Designing a nanobody against a polymerase beta nucleotidyltransferase domain protein

The target is a polymerase beta nucleotidyltransferase domain-containing protein from Pseudomonadota. The site combines a helix, neighbouring strands and loops, mixing hydrophobic and charged side chains. The binder is a 117-residue nanobody, and numbering is sequential along each chain. All structures and effects on binding here are computed, not measured.

Target sequence: MKLQDKELALVQKILSEIVPHCEVWAFGSRVKGNPKPFSDLDLALVDNKPIPLDTRASLAEAFSESDLPWKVDLVDWHSISPEFQKIIRASYEVIQTPASSKPSR

Starting nanobody: EVQLVESGGGLVQPGGSLTLSCAASGFTVSNYDMAWYRQAPGKKRELVAYITPDGSTNYMKSVKGRFTISRDNAKNSVYLQMNSLRAEDTAVYYCAASAPSRFTVYWGQGTLVTVSS

A model of the two together, with the target as the first chain:
Amino acid sequence: MKLQDKELALVQKILSEIVPHCEVWAFGSRVKGNPKPFSDLDLALVDNKPIPLDTRASLAEAFSESDLPWKVDLVDWHSISPEFQKIIRASYEVIQTPASSKPSR
Amino acid sequence: EVQLVESGGGLVQPGGSLTLSCAASGFTVSNYDMAWYRQAPGKKRELVAYITPDGSTNYMKSVKGRFTISRDNAKNSVYLQMNSLRAEDTAVYYCAASAPSRFTVYWGQGTLVTVSS
């Protein structure tokens, strides 16, 4: 996946704070292509249920207010077409796995 | 161009009722998650109620049983019926819309509801 380590860490921090129980896949040009420096980061939120509206609003706000130099584009896996799902499945990287039961300390 | 225009706010006594309306243009309300949020002075904006494309509804705990969200597809509009109003319901109420496959949220400009003796 083609972005700086500190950028990825910030993305992962936001995701873990808002959707810690959601599997998240990166796809698009930063995974399979040749991204430009300001290319979007494309993320799919993969959960057993559609992501609720308030959670979607919180994620959009958090990424919009972040110091990331490019846009983060989010999609809900359960709300996209089967054709788009096939495209994502062909080339993706897992950037967050669900927090299982209790976090260890 | 997506637009959401709220109306129906005003001054009402405790125990009273108001109906808020949200007229949408630039998209079809039945294809979107439609919601009402509110923001009281000095507080964060909070989700009050929403309705999904399939017609499922959800309410914050403090308004459940008092508020009803509804949708009129012919008028491309969403409503919030507010009954048994309390002082803590005083806020600016916002209509919000988001397509389920996208994380962009569209907001109206808000309508003020004041519940006071």
């Amino acid at each position: 996946m083609k972005l700086q380590d500190k950028e990825l860490a910030l993305v992962q921090k936001i995701l873990s704070e808002i959707v810690p129980h959601c599997e998240v896949w990166a796809f698009g040009s930063r995974v399979k292509g040749n991204p430009k420096p300001f290319s979007d980061l494309d993320l799919a939120l993969v959960d057993n249920k559609p992501i609720p509206l308030d959670t979607r609003a919180s994620l959009a706000e958090a990424f919009s207010e972040s110091d990331l130099p490019w846009k983060v584009d989010l999609v809900d896996w359960h709300s996209i077409s089967p054709e788009f799902q096939k495209i994502i499945r062909a080339s993706y990287e897992v950037i967050q796995t669900p927090a299982s039961s209790k976090p260890s300390r | 161009e997506v637009q959401l225009v709220e109306s129906g706010g005003g001054l009402v006594q405790p125990g009273g009722s108001l109906t808020l309306s949200c007229a949408a243009s630039g998209f079809t309300v039945s294809n979107y998650d439609m919601a009402w949020y509110r923001q009281a002075p000095g507080k964060k904006r909070e989700l009050v109620a929403y309705i999904t494309p399939d017609g499922s509804t959800n309410y914050m705990k403090s308004v459940k049983g008092r508020f009803t969200i509804s949708r009129d597809n012919a008028k491309n509009s969403v409503y919030l019926q507010m009954n048994s109003l309390r002082a803590e319901d005083t806020a600016v109420y916002y209509c919000a819309a988001s397509a389920p496959s996208r994380f962009t949220v569209y907001w109206g400009q808000g309508t003020l509801v004041t519940v006071s003796s």

At the start, F103 in the binder's CDR3 sits against target L45, R56, L74, V75 and D76. Target R56 also forms a salt bridge with CDR1 residue D33 and hydrogen bonds with CDR3, while framework residues Y37 and L47 meet target D54. Each design modifies the current lead, initially this sequence, and substitutions always refer to the binder.

With F103→W applied, predicted binding is greatly reduced. The model finds no reliable placement for the nanobody, so there are no new contacts to inspect. The larger indole may not fit the space phenylalanine occupies.

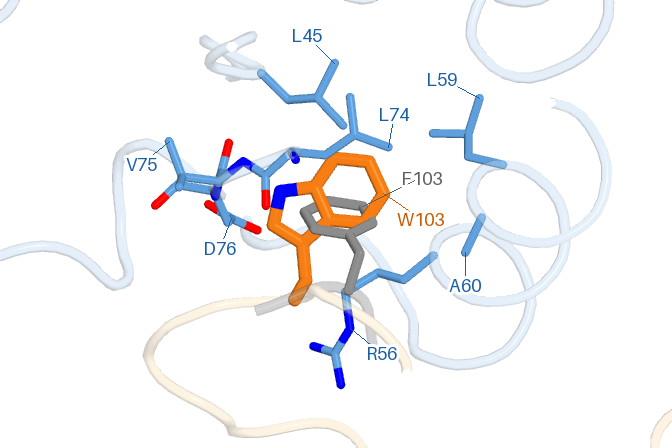
F103→W beside target L45, R56 and L74, with the old side chain gray, the new one orange and target residues blue. Throughout, dashed lines are the polar contacts of just the one model drawn; a bond that most other predictions lack is treated as absent in the text.

Variant S101→N/F103→M is predicted to be strongly affinity-lowering. In the lead, these CDR3 residues touch target S79 and the hydrophobic patch around L74, respectively, but the variant cannot be placed with confidence. Flexible methionine may anchor the loop poorly, though either substitution could be responsible.

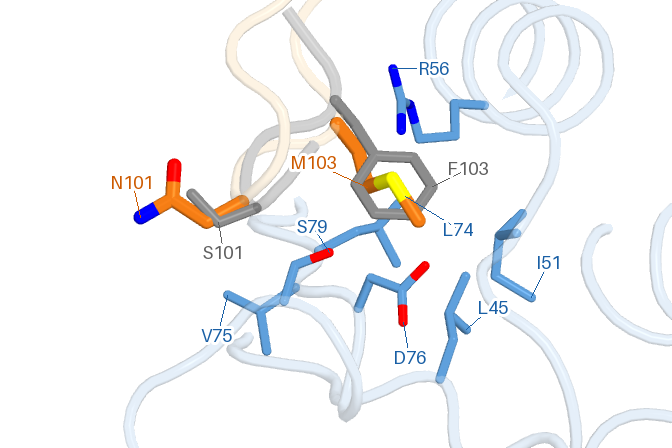
S101→N/F103→M with target L45, R56, L74 and S79.

The thing to know about Y50→D is that it strengthens the modelled interaction. The CDR2 tyrosine only grazes target L53, and aspartate makes no lasting contact, but binder Y37 now rests against L53. Removing the ring may let the framework settle closer. This becomes the current lead.

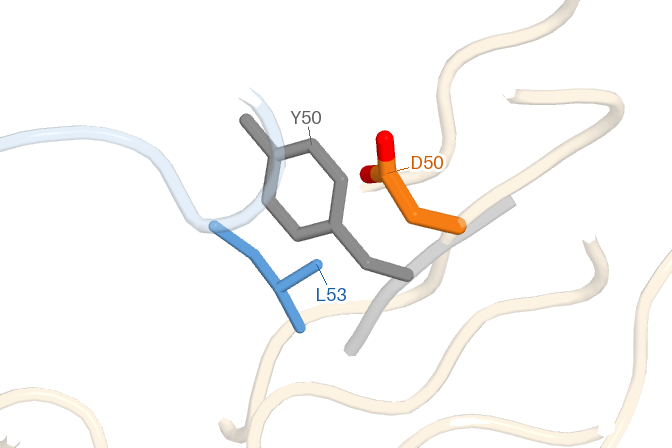
Y50→D near target L53.

If D50→Y/T57→I goes ahead, the current lead is expected to remain the better binder. The restored tyrosine leans on target L53 while binder Y37 loses that contact, consistent with crowding. CDR2 position 57 has no persistent target contact in either form.

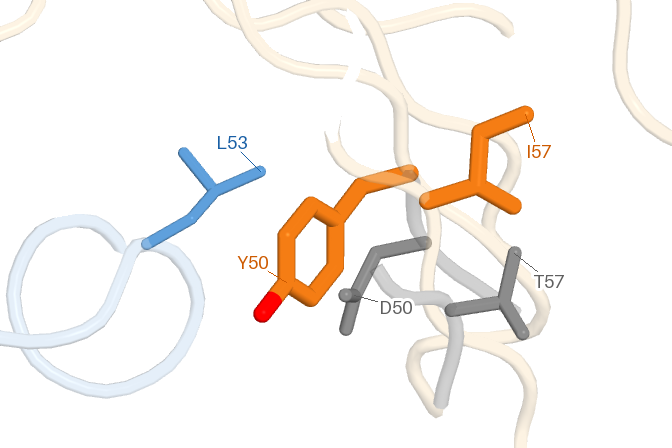
D50→Y/T57→I with target L53.

With D33→H/P53→T/F103→I applied, computed binding falls sharply. Histidine keeps the contact with target L53 but loses the R56 salt bridge, and binder Y37 leaves L53. Isoleucine stays in the hydrophobic patch and adds a backbone hydrogen bond to target L74, while CDR2 position 53 remains off the interface. The lost charge pair may matter, but no substitution is isolated.

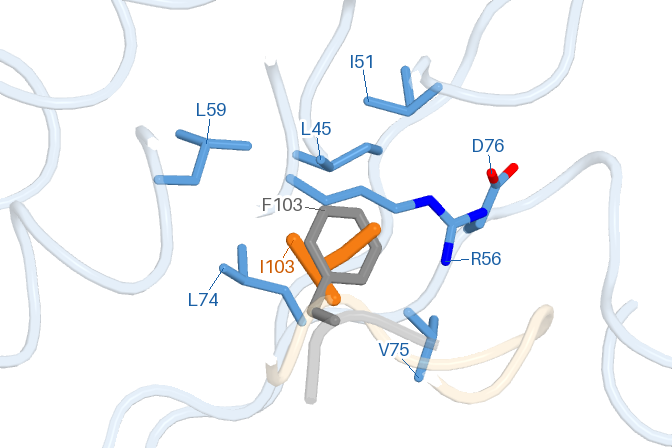
F103→I among target L45, R56, L59 and L74.

Variant S101→H/V105→M is predicted to be affinity-enhancing and becomes the current lead. Histidine touches target S79 as serine did, while the longer methionine in CDR3 reaches target L53 as well as A57. That hydrophobic coverage may outweigh the loss of hydrogen bonds from binder S98 and A99 to target R56, and of Y37's contact with L53. Neither substitution can take sole credit.

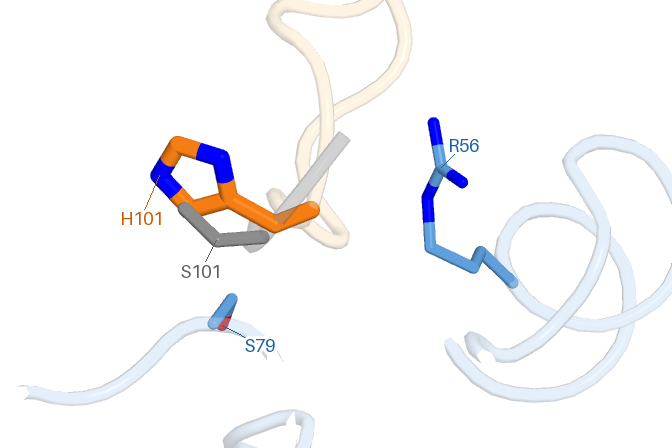
S101→H beside target R56 and S79.

The main point about T57→I/H101→W/M105→V is that it greatly weakens the predicted interaction. Tryptophan adds contact with target I80 and a backbone hydrogen bond to D76, but valine no longer reaches target L53. Binder position 57 still makes no steady contact. Shortening residue 105 is a plausible cost.

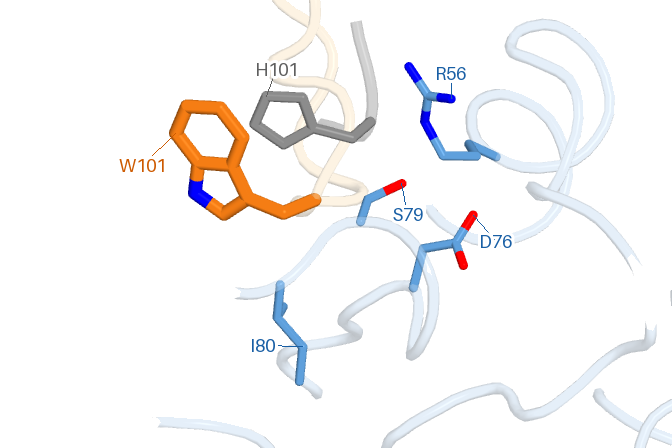
H101→W with target D76, S79 and I80.

If D33→H/D50→Y goes ahead, the current lead is predicted to stay far ahead. Both positions still touch target L53, but the salt bridge to R56 disappears and binder Y37 stops packing against target D54. New CDR3 polar contacts, including a salt bridge from R102 to target D73, apparently do not compensate.

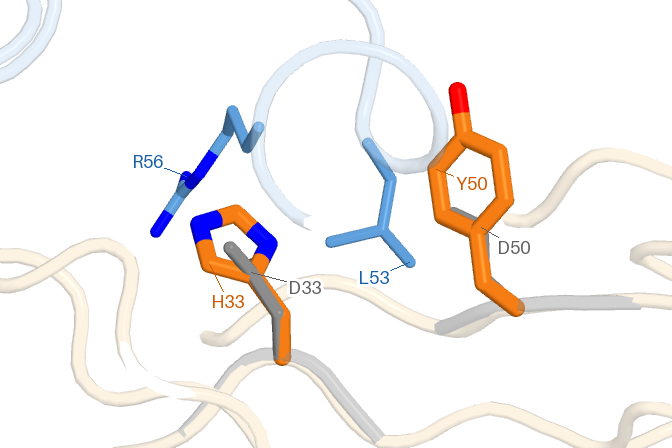
D33→H/D50→Y near target L53 and R56, with the old binder laid onto the new pose.

With H101→L/F103→D/M105→F applied, modelled binding is much reduced. No dependable pose replaces the lead's CDR3 contacts. Burying a carboxylate among the target's leucines and near its D76 would probably be costly, although the other substitutions may contribute.

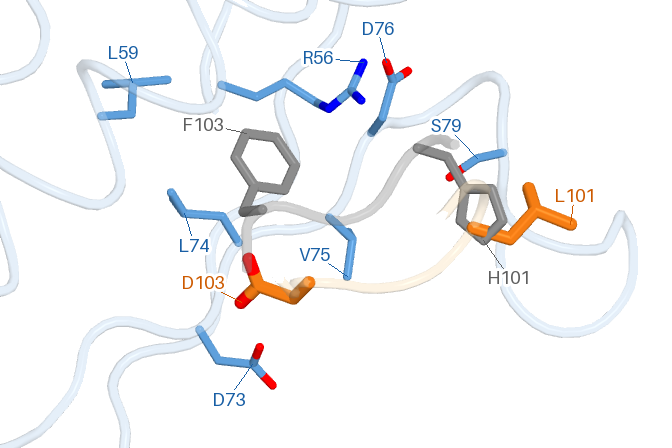
H101→L/F103→D laid onto the lead's pose, near target R56, L74, D76 and S79.

Variant D33→Y is computed to be strongly affinity-lowering. Tyrosine lies against target L53 and R56 but gives up the salt bridge, and binder Y37 loses its packing on target D54. Binder A99 and P100 gain backbone hydrogen bonds, yet in this background the charge pair seems to be worth more.

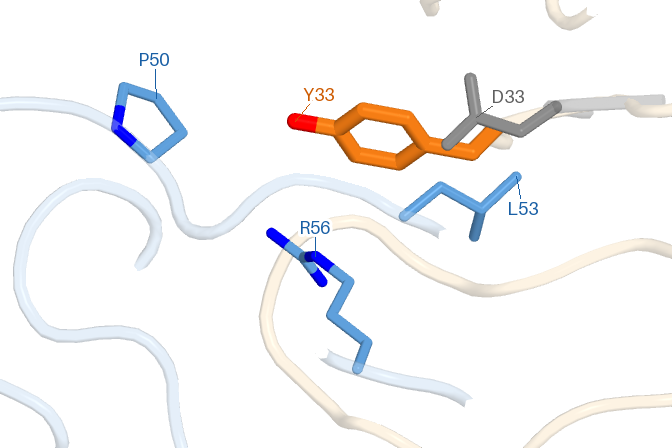
D33→Y with target P50, L53 and R56.

The thing to know about D33→Y/H101→W is that it weakens the predicted interaction. Tyrosine again trades the salt bridge for packing, while residue 101 shifts from target S79 to I80 and bonds to the backbone of D76. The drop is smaller than with D33→Y alone, suggesting that tryptophan recovers some of the loss.

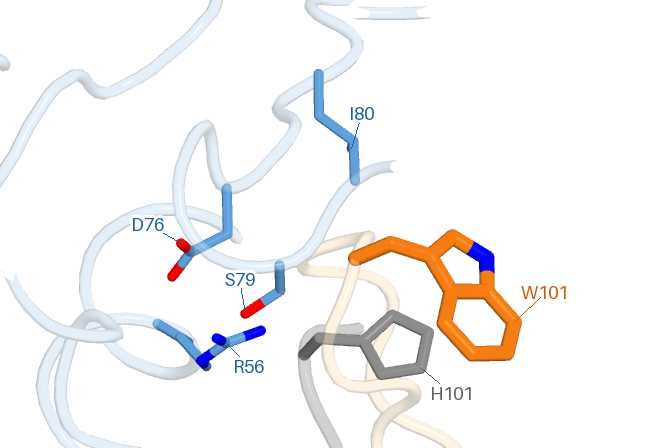
H101→W near target R56, D76, S79 and I80.

If D33→Y/A99→P/F103→I goes ahead, the current lead is expected to be outperformed, so all three substitutions are carried forward. Isoleucine gives up target V75 but gains I51, L59 and a backbone hydrogen bond with L74. Where alanine only brushed target R56, P99 hydrogen-bonds to it through its backbone. Binder P100 adds backbone bonds to target R56 and S79, and H101 to D76. Tyrosine again packs against R56 in place of the salt bridge.

Both Y33 and I103 appeared in poorer designs, so context matters. Proline may stiffen CDR3 into a shape that suits them, but it is not tested alone.

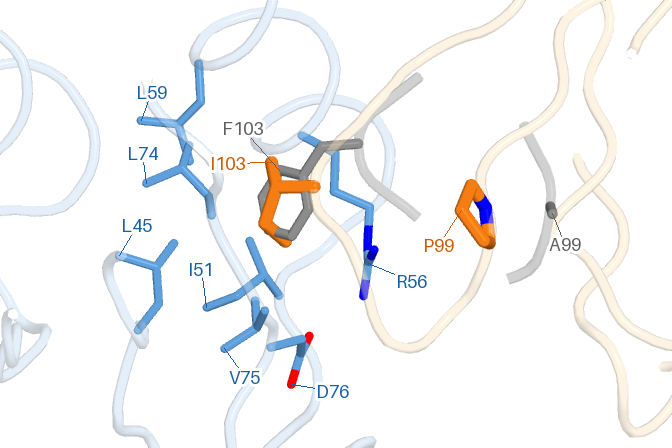
A99→P/F103→I with target I51, R56, L59 and L74.

With Y33→R/P99→L/P100→S applied, predicted binding drops steeply, and the pose becomes too uncertain to read. All three original residues engage target R56. Arginine could repel it, and removing both prolines could loosen the loop.

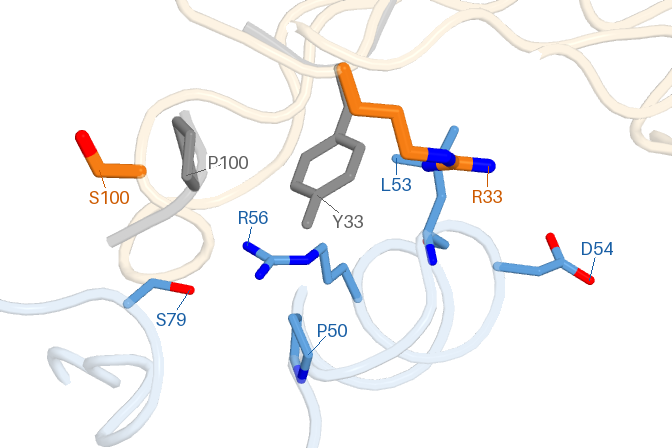
Y33→R/P100→S laid onto the lead's pose, near target L53, R56 and S79.

Variant D50→Y/P100→N is modelled as affinity-lowering. Position 50 touches target L53 either way. Asparagine keeps the backbone hydrogen bond to target R56 but loses the one to S79. A more flexible loop, the returning tyrosine, or both could explain the decline.

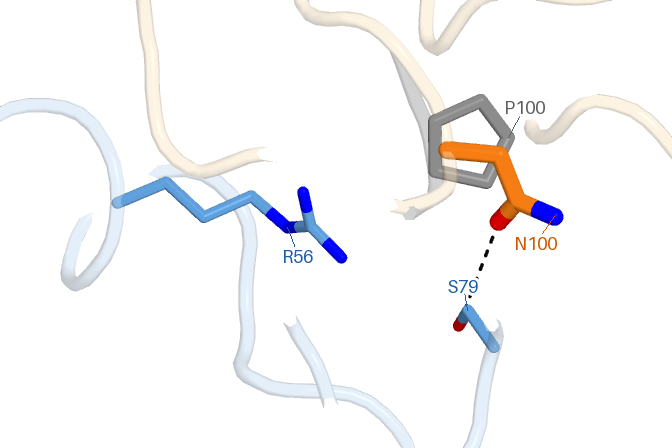
P100→N beside target R56 and S79.

The main point about Y33→E/P100→E/R102→Y is that it severely weakens the computed interaction. E33 restores a salt bridge to target R56, but positions 100 and 102 lose their backbone bonds to that arginine. Y102 also exchanges the salt bridge with target D73 for contact with V75. Even with a new charge pair between framework R45 and target E61, the disruption of CDR3 appears to dominate.

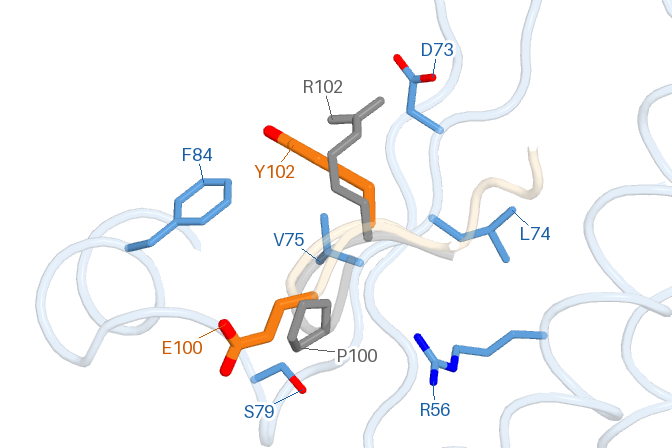
P100→E/R102→Y with target R56, D73, V75 and S79.

If Y33→Q/D50→L goes ahead, the current lead is predicted to remain much the better binder. Glutamine only skims target L53 and R56, where the ring packed, while leucine touches L53 as aspartate did. Position 33 now offers neither a salt bridge nor good packing, which probably contributes.

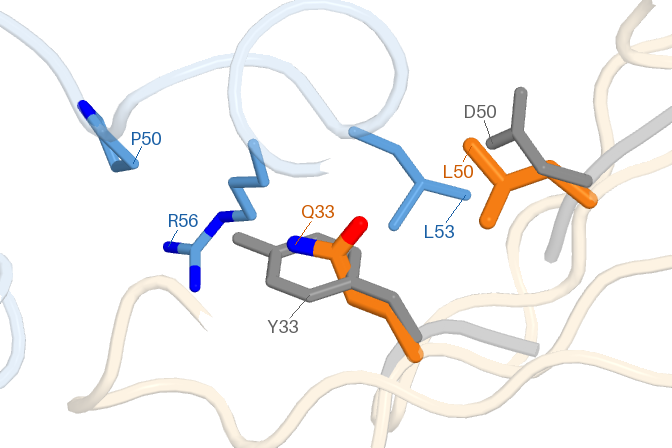
Y33→Q/D50→L near target P50, L53 and R56.

With Y33→H/T57→A/M105→I applied, expected binding is greatly reduced. Histidine retains target L53 but loses R56. Isoleucine keeps methionine's contacts with target L53, R56 and A57, and binder position 57 stays out of contact. The smaller ring at 33 is the most visible suspect, though it is not isolated.

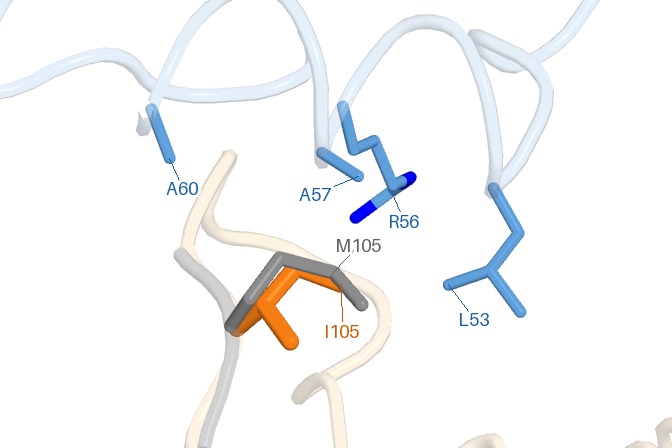
M105→I against target L53, R56 and A57.

The best design overall is D33→Y/Y50→D/A99→P/S101→H/F103→I/V105→M. It is predicted to bind far better than the starting nanobody, with a confidently modelled interface.

Final sequence: EVQLVESGGGLVQPGGSLTLSCAASGFTVSNYYMAWYRQAPGKKRELVADITPDGSTNYMKSVKGRFTISRDNAKNSVYLQMNSLRAEDTAVYYCAASPPHRITMYWGQGTLVTVSS

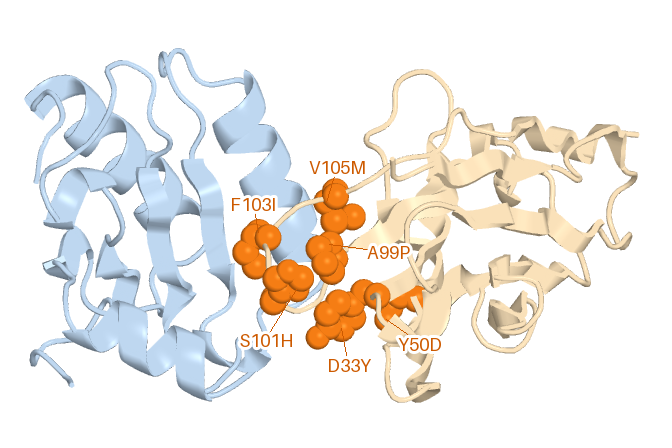
The whole final complex, with the target pale blue, the binder pale orange and side chains that differ from the start as orange spheres.

The predictions favor a binder that surrounds target R56 and fills the hydrophobic patch beside it. CDR3 carries most of this interface. Position 103 suits a hydrophobic side chain, phenylalanine originally or isoleucine alongside Y33 and P99. The backbones of P99, P100 and R102 hold target R56, while those of H101 and I103 pair with target D76 and L74. R102 supplies a positive charge for target D73, and the long, nonpolar M105 covers the target helix at L53 and A57.

Outside CDR3, position 33 does best when it engages target R56, through aspartate with the earlier loop or tyrosine with the remodelled one. Aspartate is favored over tyrosine at binder position 50, and framework Y37 and L47 meet target D54. The clearest things to avoid are tryptophan at 103 and tyrosine at 33 without the accompanying loop changes. Designs with a charge at 103, histidine at 33, or replacements for the CDR3 prolines or R102 also fare poorly in the predictions, though those changes appear only in combination.